# Mutating a minibinder against a Desulfobacterales DUF1292 domain-containing protein

Target sequence: MELDQTMEAYGFKISSSCSGFEWYVKEVEYKGNDAFVTITADDELHLPESVDEPVVVNITDHNSGNELETPQRFESLKSYLDTLNPPS

Starting minibinder: NEREEKKEIAEIVIAMIFEIMKSKSIKEIKEIIKKYRKDPKVRKVAEELEELVKKEERKGSISFSKLRQIVLRALMRVLRKLMLLMMKQ

Here is the predicted structure of the unmutated complex.
């Protein structure tokens, strides 16, 4: 399954700054609040290119944009996805 | 309106990111930040970056490569926040 198809199955879509900076984003409920989860490669400058690549995951409040947690690094995108509910 | 203001700020933040990506020394990073501190639209962002650089320098032994990475990550987080907030308006 292609990476983008895998990410879509987990509910993520690609968002962009229109200048070539891209990230995966998903709307979630976090501790009773609406939030965004964003995923980037380790450098936070581009999309991860495979499930084996290290990633940074950020969770921000939907309304304020404030970080709800310190950004968290995962050794691989797969290890992060394994913490989520399986796609249907 | 607020969405247009965020878009203007985001465009300036993108310019800051590209300048920092092209920088070749800690001195250049500081000069870029100082330049943008003069722009009222991003002055607060630039001031926060100045404090971040001072904090990292006080730790000692920071390399150019590491400082640039820290500054770029901070700028990317600002950019993502602006883009996410604009998605809601």
């Amino acid at each position: 399954m292609e990476l983008d198809q895998t990410m879509e199955a987990y509910g993520f879509k690609i968002s962009s700054s229109c200048s070539g900076f891209e990230w995966y984003v998903k709307e979630v409920e976090y501790k009773g609040n609406d939030a965004f989860v964003t995923i980037t490669a380790d450098d936070e400058l581009h999309l991860p290119e495979s499930v084996d690549e290290p990633v940074v995951v950020n969770i921000t409040d939907h309304n304020s944009g404030n970080e709800l947690e310190t950004p968290q690094r995962f050794e691989s995108l797969k290890s992060y996805l394994d913490t989520l509910n399986p796609p249907s | 309106n607020e969405r247009e203001e965020k878009k203007e700020i985001a465009e300036i933040v993108i310019a800051m990111i590209f300048e920092i990506m092209k920088s070749k020394s800690i001195k250049e990073i500081k000069e870029i930040i100082k330049k943008y501190r003069k722009d009222p639209k991003v002055r607060k962002v630039a001031e926060e970056l100045e404090e971040l650089v001072k904090k990292e320098e006080r730790k000692g032994s920071i390399s150019f490569s590491k400082l640039r990475q820290i500054v770029l990550r901070a700028l990317m987080r600002v950019l993502r926040k602006l883009m996410l907030l604009m998605m809601k308006q």

The site on this DUF1292 protein combined strands bearing Ser17, Phe21, Trp23 and Phe36 with loops bearing Ser19, Glu44, Leu45 and His62 to Glu67. The 89-residue binder met it through helices 1 and 4. All structures and binding outcomes here were computed, not measured.

## Trial 1

Arg77Tyr + Lys81Tyr changed helix 4, where Arg77 formed a salt bridge with target Glu44 and touched Pro71, and Lys81 met target Gly65 and hydrogen-bonded to Asn66. The binder ended up binding worse in the prediction. It had no reliable pose, but losing positive charge beside acidic loops may have hurt.

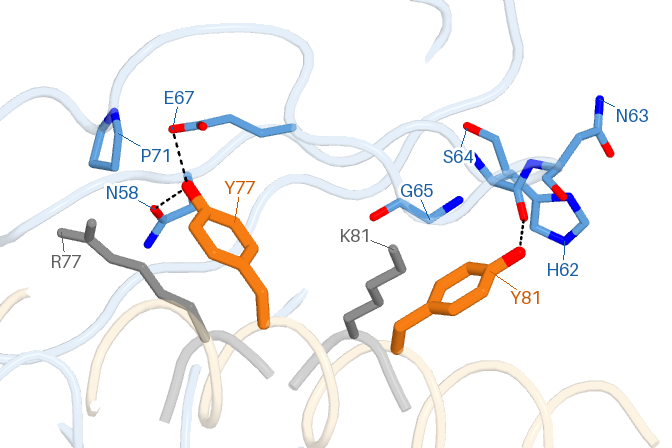
Arg77Tyr + Lys81Tyr near target Gly65, Glu67 and Pro71, with old side chains gray, new ones orange and target residues blue. Dashes in these pictures mark polar contacts in a single prediction; the discussion ignores those that don't recur across predictions.

## Trial 2

Met76Trp enlarged a helix 4 residue resting against target Phe21 and Leu45. The predicted effect on binding was strongly negative. No trustworthy pose emerged; the rigid indole was perhaps too bulky for this space.

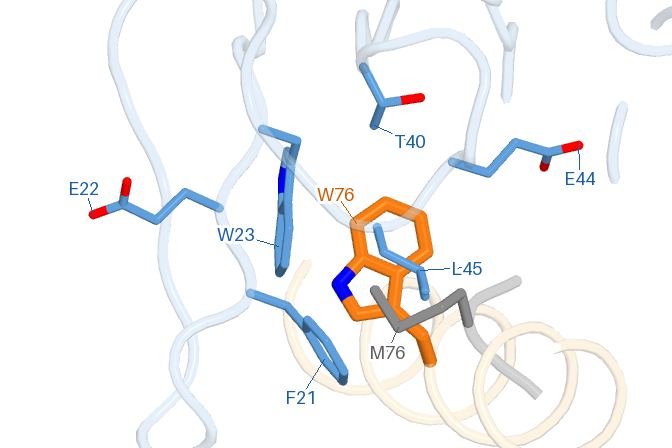
Met76Trp near target Phe21, Trp23 and Leu45.

## Trial 3

Arg73Glu + Arg77Met + Arg80Leu replaced helix 4 arginines that were all salt-bridged to target Glu44. Arg80 also lay against target Trp23. Of the two designs, the better predicted binder was by far the current lead, still the starting sequence. The variant's placement was uncertain, but exchanging attraction to an acidic loop for repulsion probably contributed.

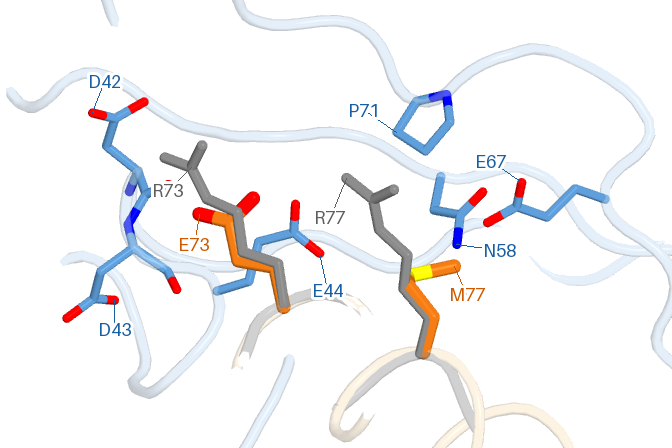
Arg73Glu and Arg77Met, laid onto the earlier pose, near target Asp42, Asp43 and Glu44.

## Trial 4

Arg77Pro + Arg80Val again replaced partners of target Glu44, this time sparing binder Arg73. The pair left the binder a much weaker predicted binder, without a dependable pose. Besides the lost charges, proline may have disrupted helix 4, and valine suits helices poorly.

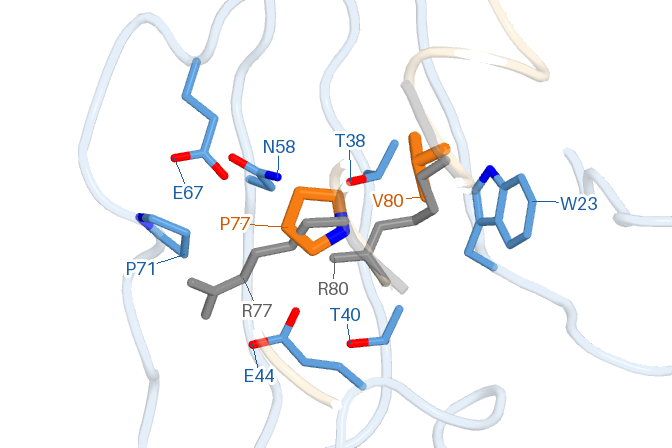
Arg77Pro + Arg80Val, laid onto the earlier pose, near target Trp23 and Glu44.

## Trial 5

Leu72Val + Arg73Lys + Leu84Asp altered helix 4. Leu72 grazed target Leu45, Arg73 engaged target Glu44 and the Asp42 backbone, and Leu84 sat against target Phe36. The binder ended up far worse in predicted binding and could not be placed reliably. Putting a carboxylate against an aromatic ring was the likeliest cost, though Leu84Asp was never tested alone.

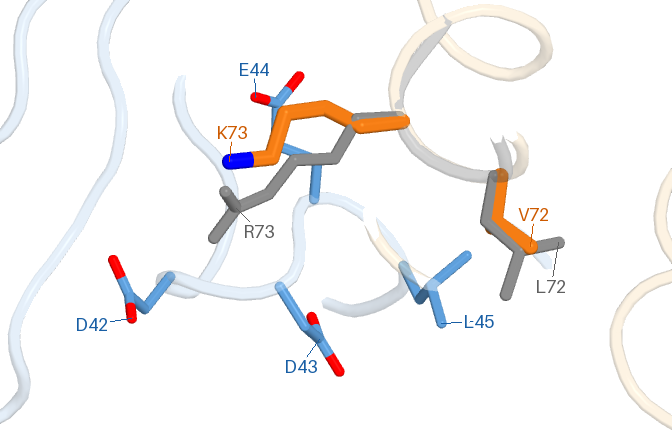
Leu72Val and Arg73Lys, laid onto the earlier pose, near target Glu44 and Leu45.

## Trial 6

Ile14Asp + Ile17Ala changed helix 1, where Ile14 touched target Ser19 and Ile17 touched target Phe21. The predicted effect was strongly positive, and the variant became the current lead.

Asp14 hydrogen-bonded to target Ser17 and Ser19, including the Ser19 backbone, while Ala17 still reached Phe21. Binder Met76 gained contact with target Trp23, although binder Arg77 lost its salt bridge. A carboxylate plausibly suited the serine hydroxyls better than isoleucine, and alanine may have allowed a closer fit; their shares could not be separated.

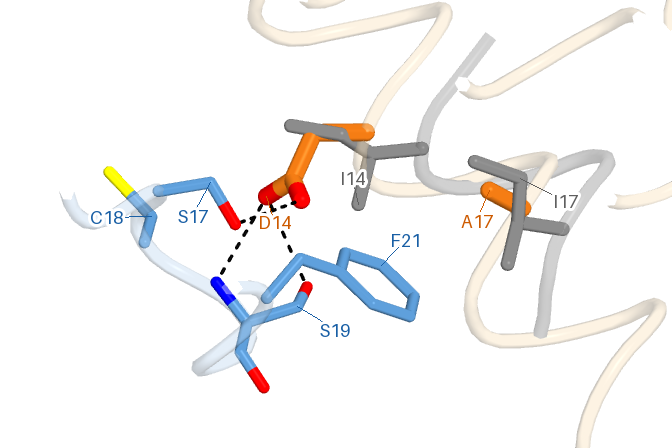
Ile14Asp + Ile17Ala near target Ser17, Ser19 and Phe21.

## Trial 7

Lys88Ala shortened a residue at the end of helix 4 that lay against target His62. Of the two, the variant was the better predicted binder, and it became the current lead.

Ala88 touched target Phe36 as well as His62. Binder Leu84 reached target Thr38, and binder Arg80 regained its salt bridge and backbone hydrogen bond with target Glu44. The small methyl group may have let the helix settle against the rings.

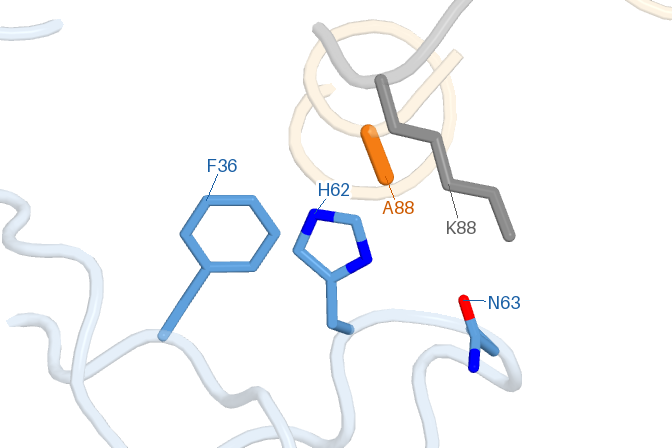
Lys88Ala near target Phe36 and His62.

## Trial 8

Lys6Leu + Asp14Ile + Met76Ala changed Lys6, which had no lasting target contact, the serine-binding Asp14, and Met76, which lay against target Phe21, Trp23 and Leu45. The combination left a much weaker predicted binder.

Ile14 only brushed the serine loop, Ala76 kept just Phe21, and binder Arg80 let go of target Glu44. Read alongside trial 6, this suggested that losing Asp14's hydrogen bonds mattered, without isolating that cause.

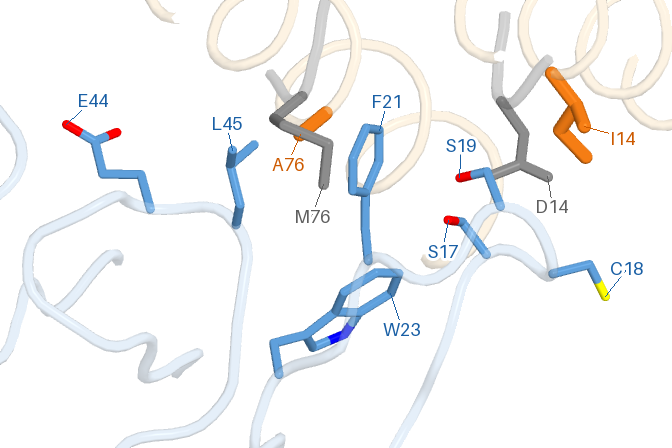
Asp14Ile and Met76Ala near target Ser17, Ser19, Phe21 and Trp23.

## Trial 9

Lys81Glu reversed the charge of a helix 4 residue touching target Gly65. The binder ended up binding far worse in the model.

Glu81 still touched Gly65, but binder Arg80 lost target Glu44 and binder Leu84 lost target Thr38. A new salt bridge from binder Arg73 to target Glu67 did not compensate. Negative charge near these acidic loops probably shifted the helix unfavorably.

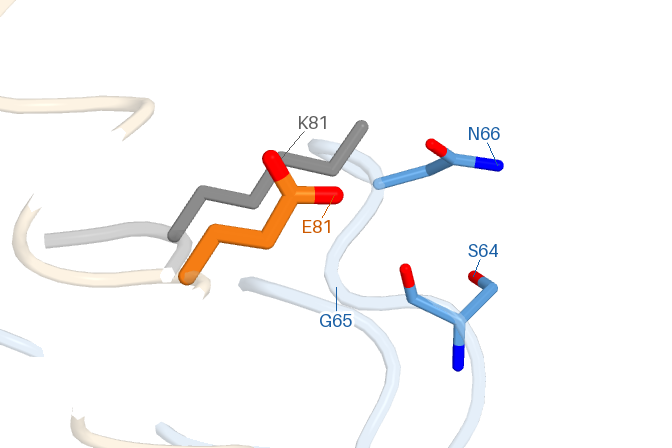
Lys81Glu near target Ser64, Gly65 and Asn66.

## Trial 10

Met83Asn put a shorter, polar side chain in helix 4, where methionine met target Ser17 and Trp23. The predicted effect was negative.

Asn83 kept only Trp23, and binder Arg73 lost its salt bridge to target Glu44. Reduced packing may have been costly with these particular neighbors, even though binder Leu79 took up the Ser17 contact.

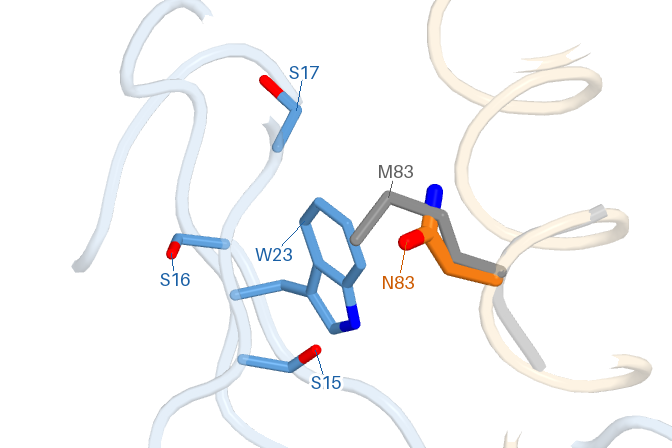
Met83Asn near target Ser17 and Trp23.

## Trial 11

Lys38Glu reversed a charge in helix 2, at a position with no persistent target contact. Neither design was clearly the better predicted binder, so the current lead stayed. Glu38 also stood clear of the target, probably too far away to matter.

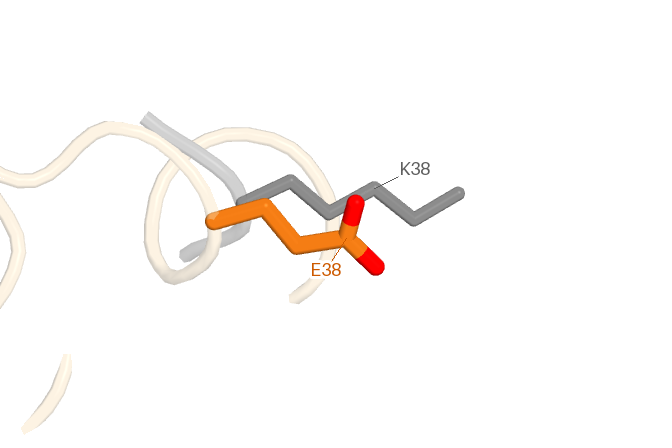
Lys38Glu, with no target residue close enough to draw.

## Trial 12

Phe18Asp + Met83Asn replaced helix 1's Phe18, which touched target Ser19 and Phe21, and helix 4's Met83, which touched target Ser17 and Trp23. This left a far weaker predicted binder.

Asp18 made no steady contact and Asn83 kept only Trp23. Binder Met21 lost target Phe21, and binder Arg73 lost its salt bridge. The drop exceeded that of Met83Asn alone, suggesting that thinning the packing on both helices compounded the cost.

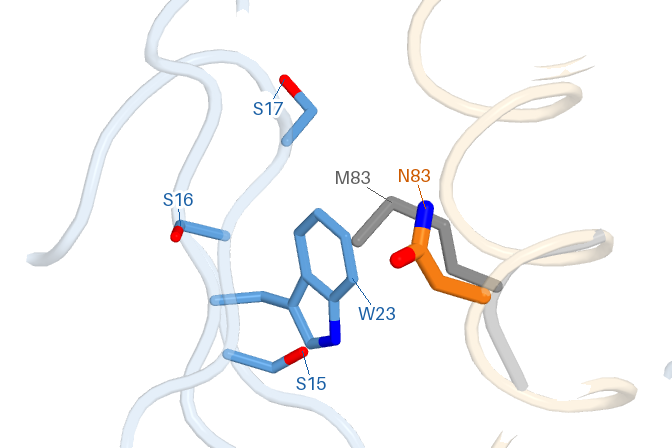
Met83Asn near target Ser15, Ser17 and Trp23.

## Trial 13

Arg73His + Leu79Ser + Leu85Tyr changed helix 4. Arg73 was salt-bridged to target Glu44, Leu79 skimmed target Ser17 and Phe21, and Leu85 rested on target Ser64 and Gly65. The binder ended up far worse in predicted binding.

His73 traded the salt bridge for a hydrogen bond to the target's Asp43 backbone. Ser79 only grazed target Ser17, and Tyr85 only grazed target Asn63. Lost charge and poorer packing could both have contributed.

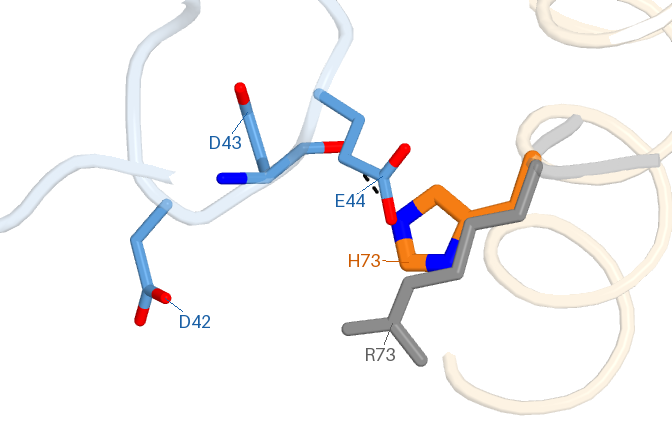
Arg73His near target Asp42, Asp43 and Glu44.

## Trial 14

Lys7Glu + Phe18Asp changed helix 1, where Lys7 had no regular target contact and Phe18 met target Ser19 and Phe21. The predicted effect was roughly neutral, and the current lead was kept.

Glu7 stayed off the target, while Asp18 touched Ser19. The ring at position 18 thus seemed dispensable here, with binder Met83 in place, unlike in trial 12.

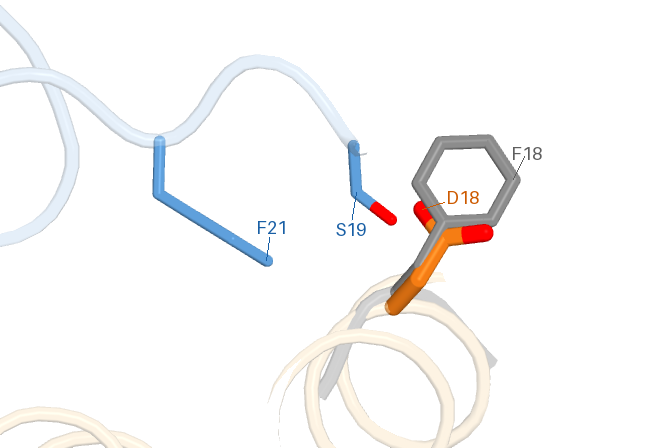
Phe18Asp near target Ser19 and Phe21.

## Trial 15

Arg73Lys exchanged one basic side chain for another at the salt bridge to target Glu44. Neither design came out ahead in predicted binding, so arginine stayed. Lys73 preserved the packing and the bridge, suggesting that either cation served and that this mutation was not the main problem in trial 5.

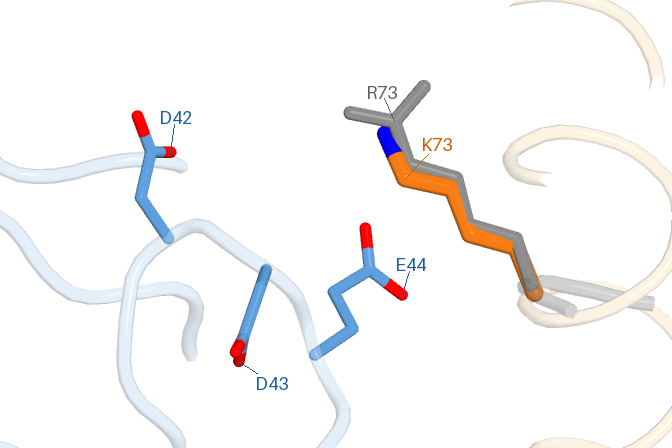
Arg73Lys near target Asp43 and Glu44.

## Trial 16

Lys44Glu + Met76Ala + Met83Asn changed the binder's own position 44, in helix 3 without steady target contact, and both helix 4 methionines. Met76 touched target Phe21, Trp23 and Leu45, and Met83 touched target Ser17 and Trp23. The combination left a stronger predicted binder and became the current lead.

Binder Glu44 stayed off the target, Ala76 kept Phe21, and Asn83 kept Trp23. Binder Asp14, Met21 and Leu79 gained packing on target Cys18, Ser19 and Ser17, respectively. However, Asp14 lost its Ser17 hydrogen bond, and binder Arg73 and Arg80 lost their salt bridges.

The contacts did not readily explain the gain, especially since Met83Asn alone had hurt. Shrinking both methionines together may have let the helix reseat, but no single mutation could be credited.

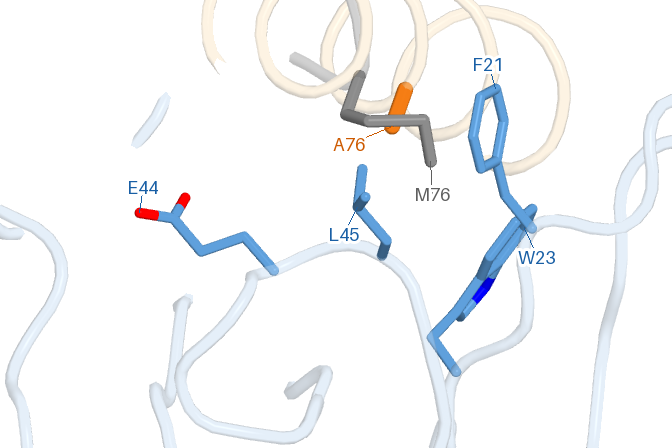
Met76Ala near target Phe21, Trp23 and Leu45.

## What the target wants from a binder

The best design carried Ile14Asp + Ile17Ala + Lys44Glu + Met76Ala + Met83Asn + Lys88Ala. It was predicted to bind far better than the start, with a confidently modelled interface.

Final sequence: NEREEKKEIAEIVDAMAFEIMKSKSIKEIKEIIKKYRKDPKVREVAEELEELVKKEERKGSISFSKLRQIVLRALARVLRKLNLLMMAQ

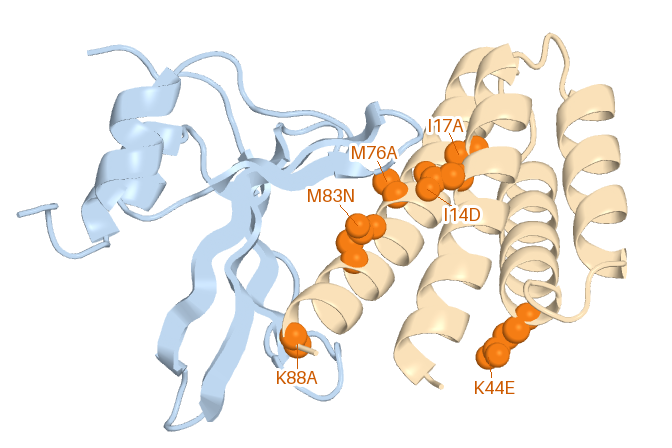
The final complex, with the target pale blue, the binder pale orange and side chains that differ from the start as orange spheres.

On helix 1, the predictions favored aspartate at binder position 14, hydrogen-bonding to the target's Cys18–Ser19 loop, together with alanine at 17 against target Phe21.

On helix 4, they favored keeping nonpolar residues against the target's aromatic rings: Leu72 and Leu79 at Phe21, and Leu84 and Met87 at Phe36, with a small Ala88 beside target His62. Binder Ala76 and Asn83 were favored only in combination, alongside Lys44Glu.

They also favored positive charge at binder positions 73, 77, 80 and 81, near the acidic loops, although only Arg77 was salt-bridged to target Glu44 in the final model. Lysine served as well as arginine at 73.

The clearest things to avoid were tryptophan at binder position 76 and glutamate at 81. Evidence from combined mutations also argued against stripping the arginines, placing proline within helix 4, or setting an acid against target Phe36.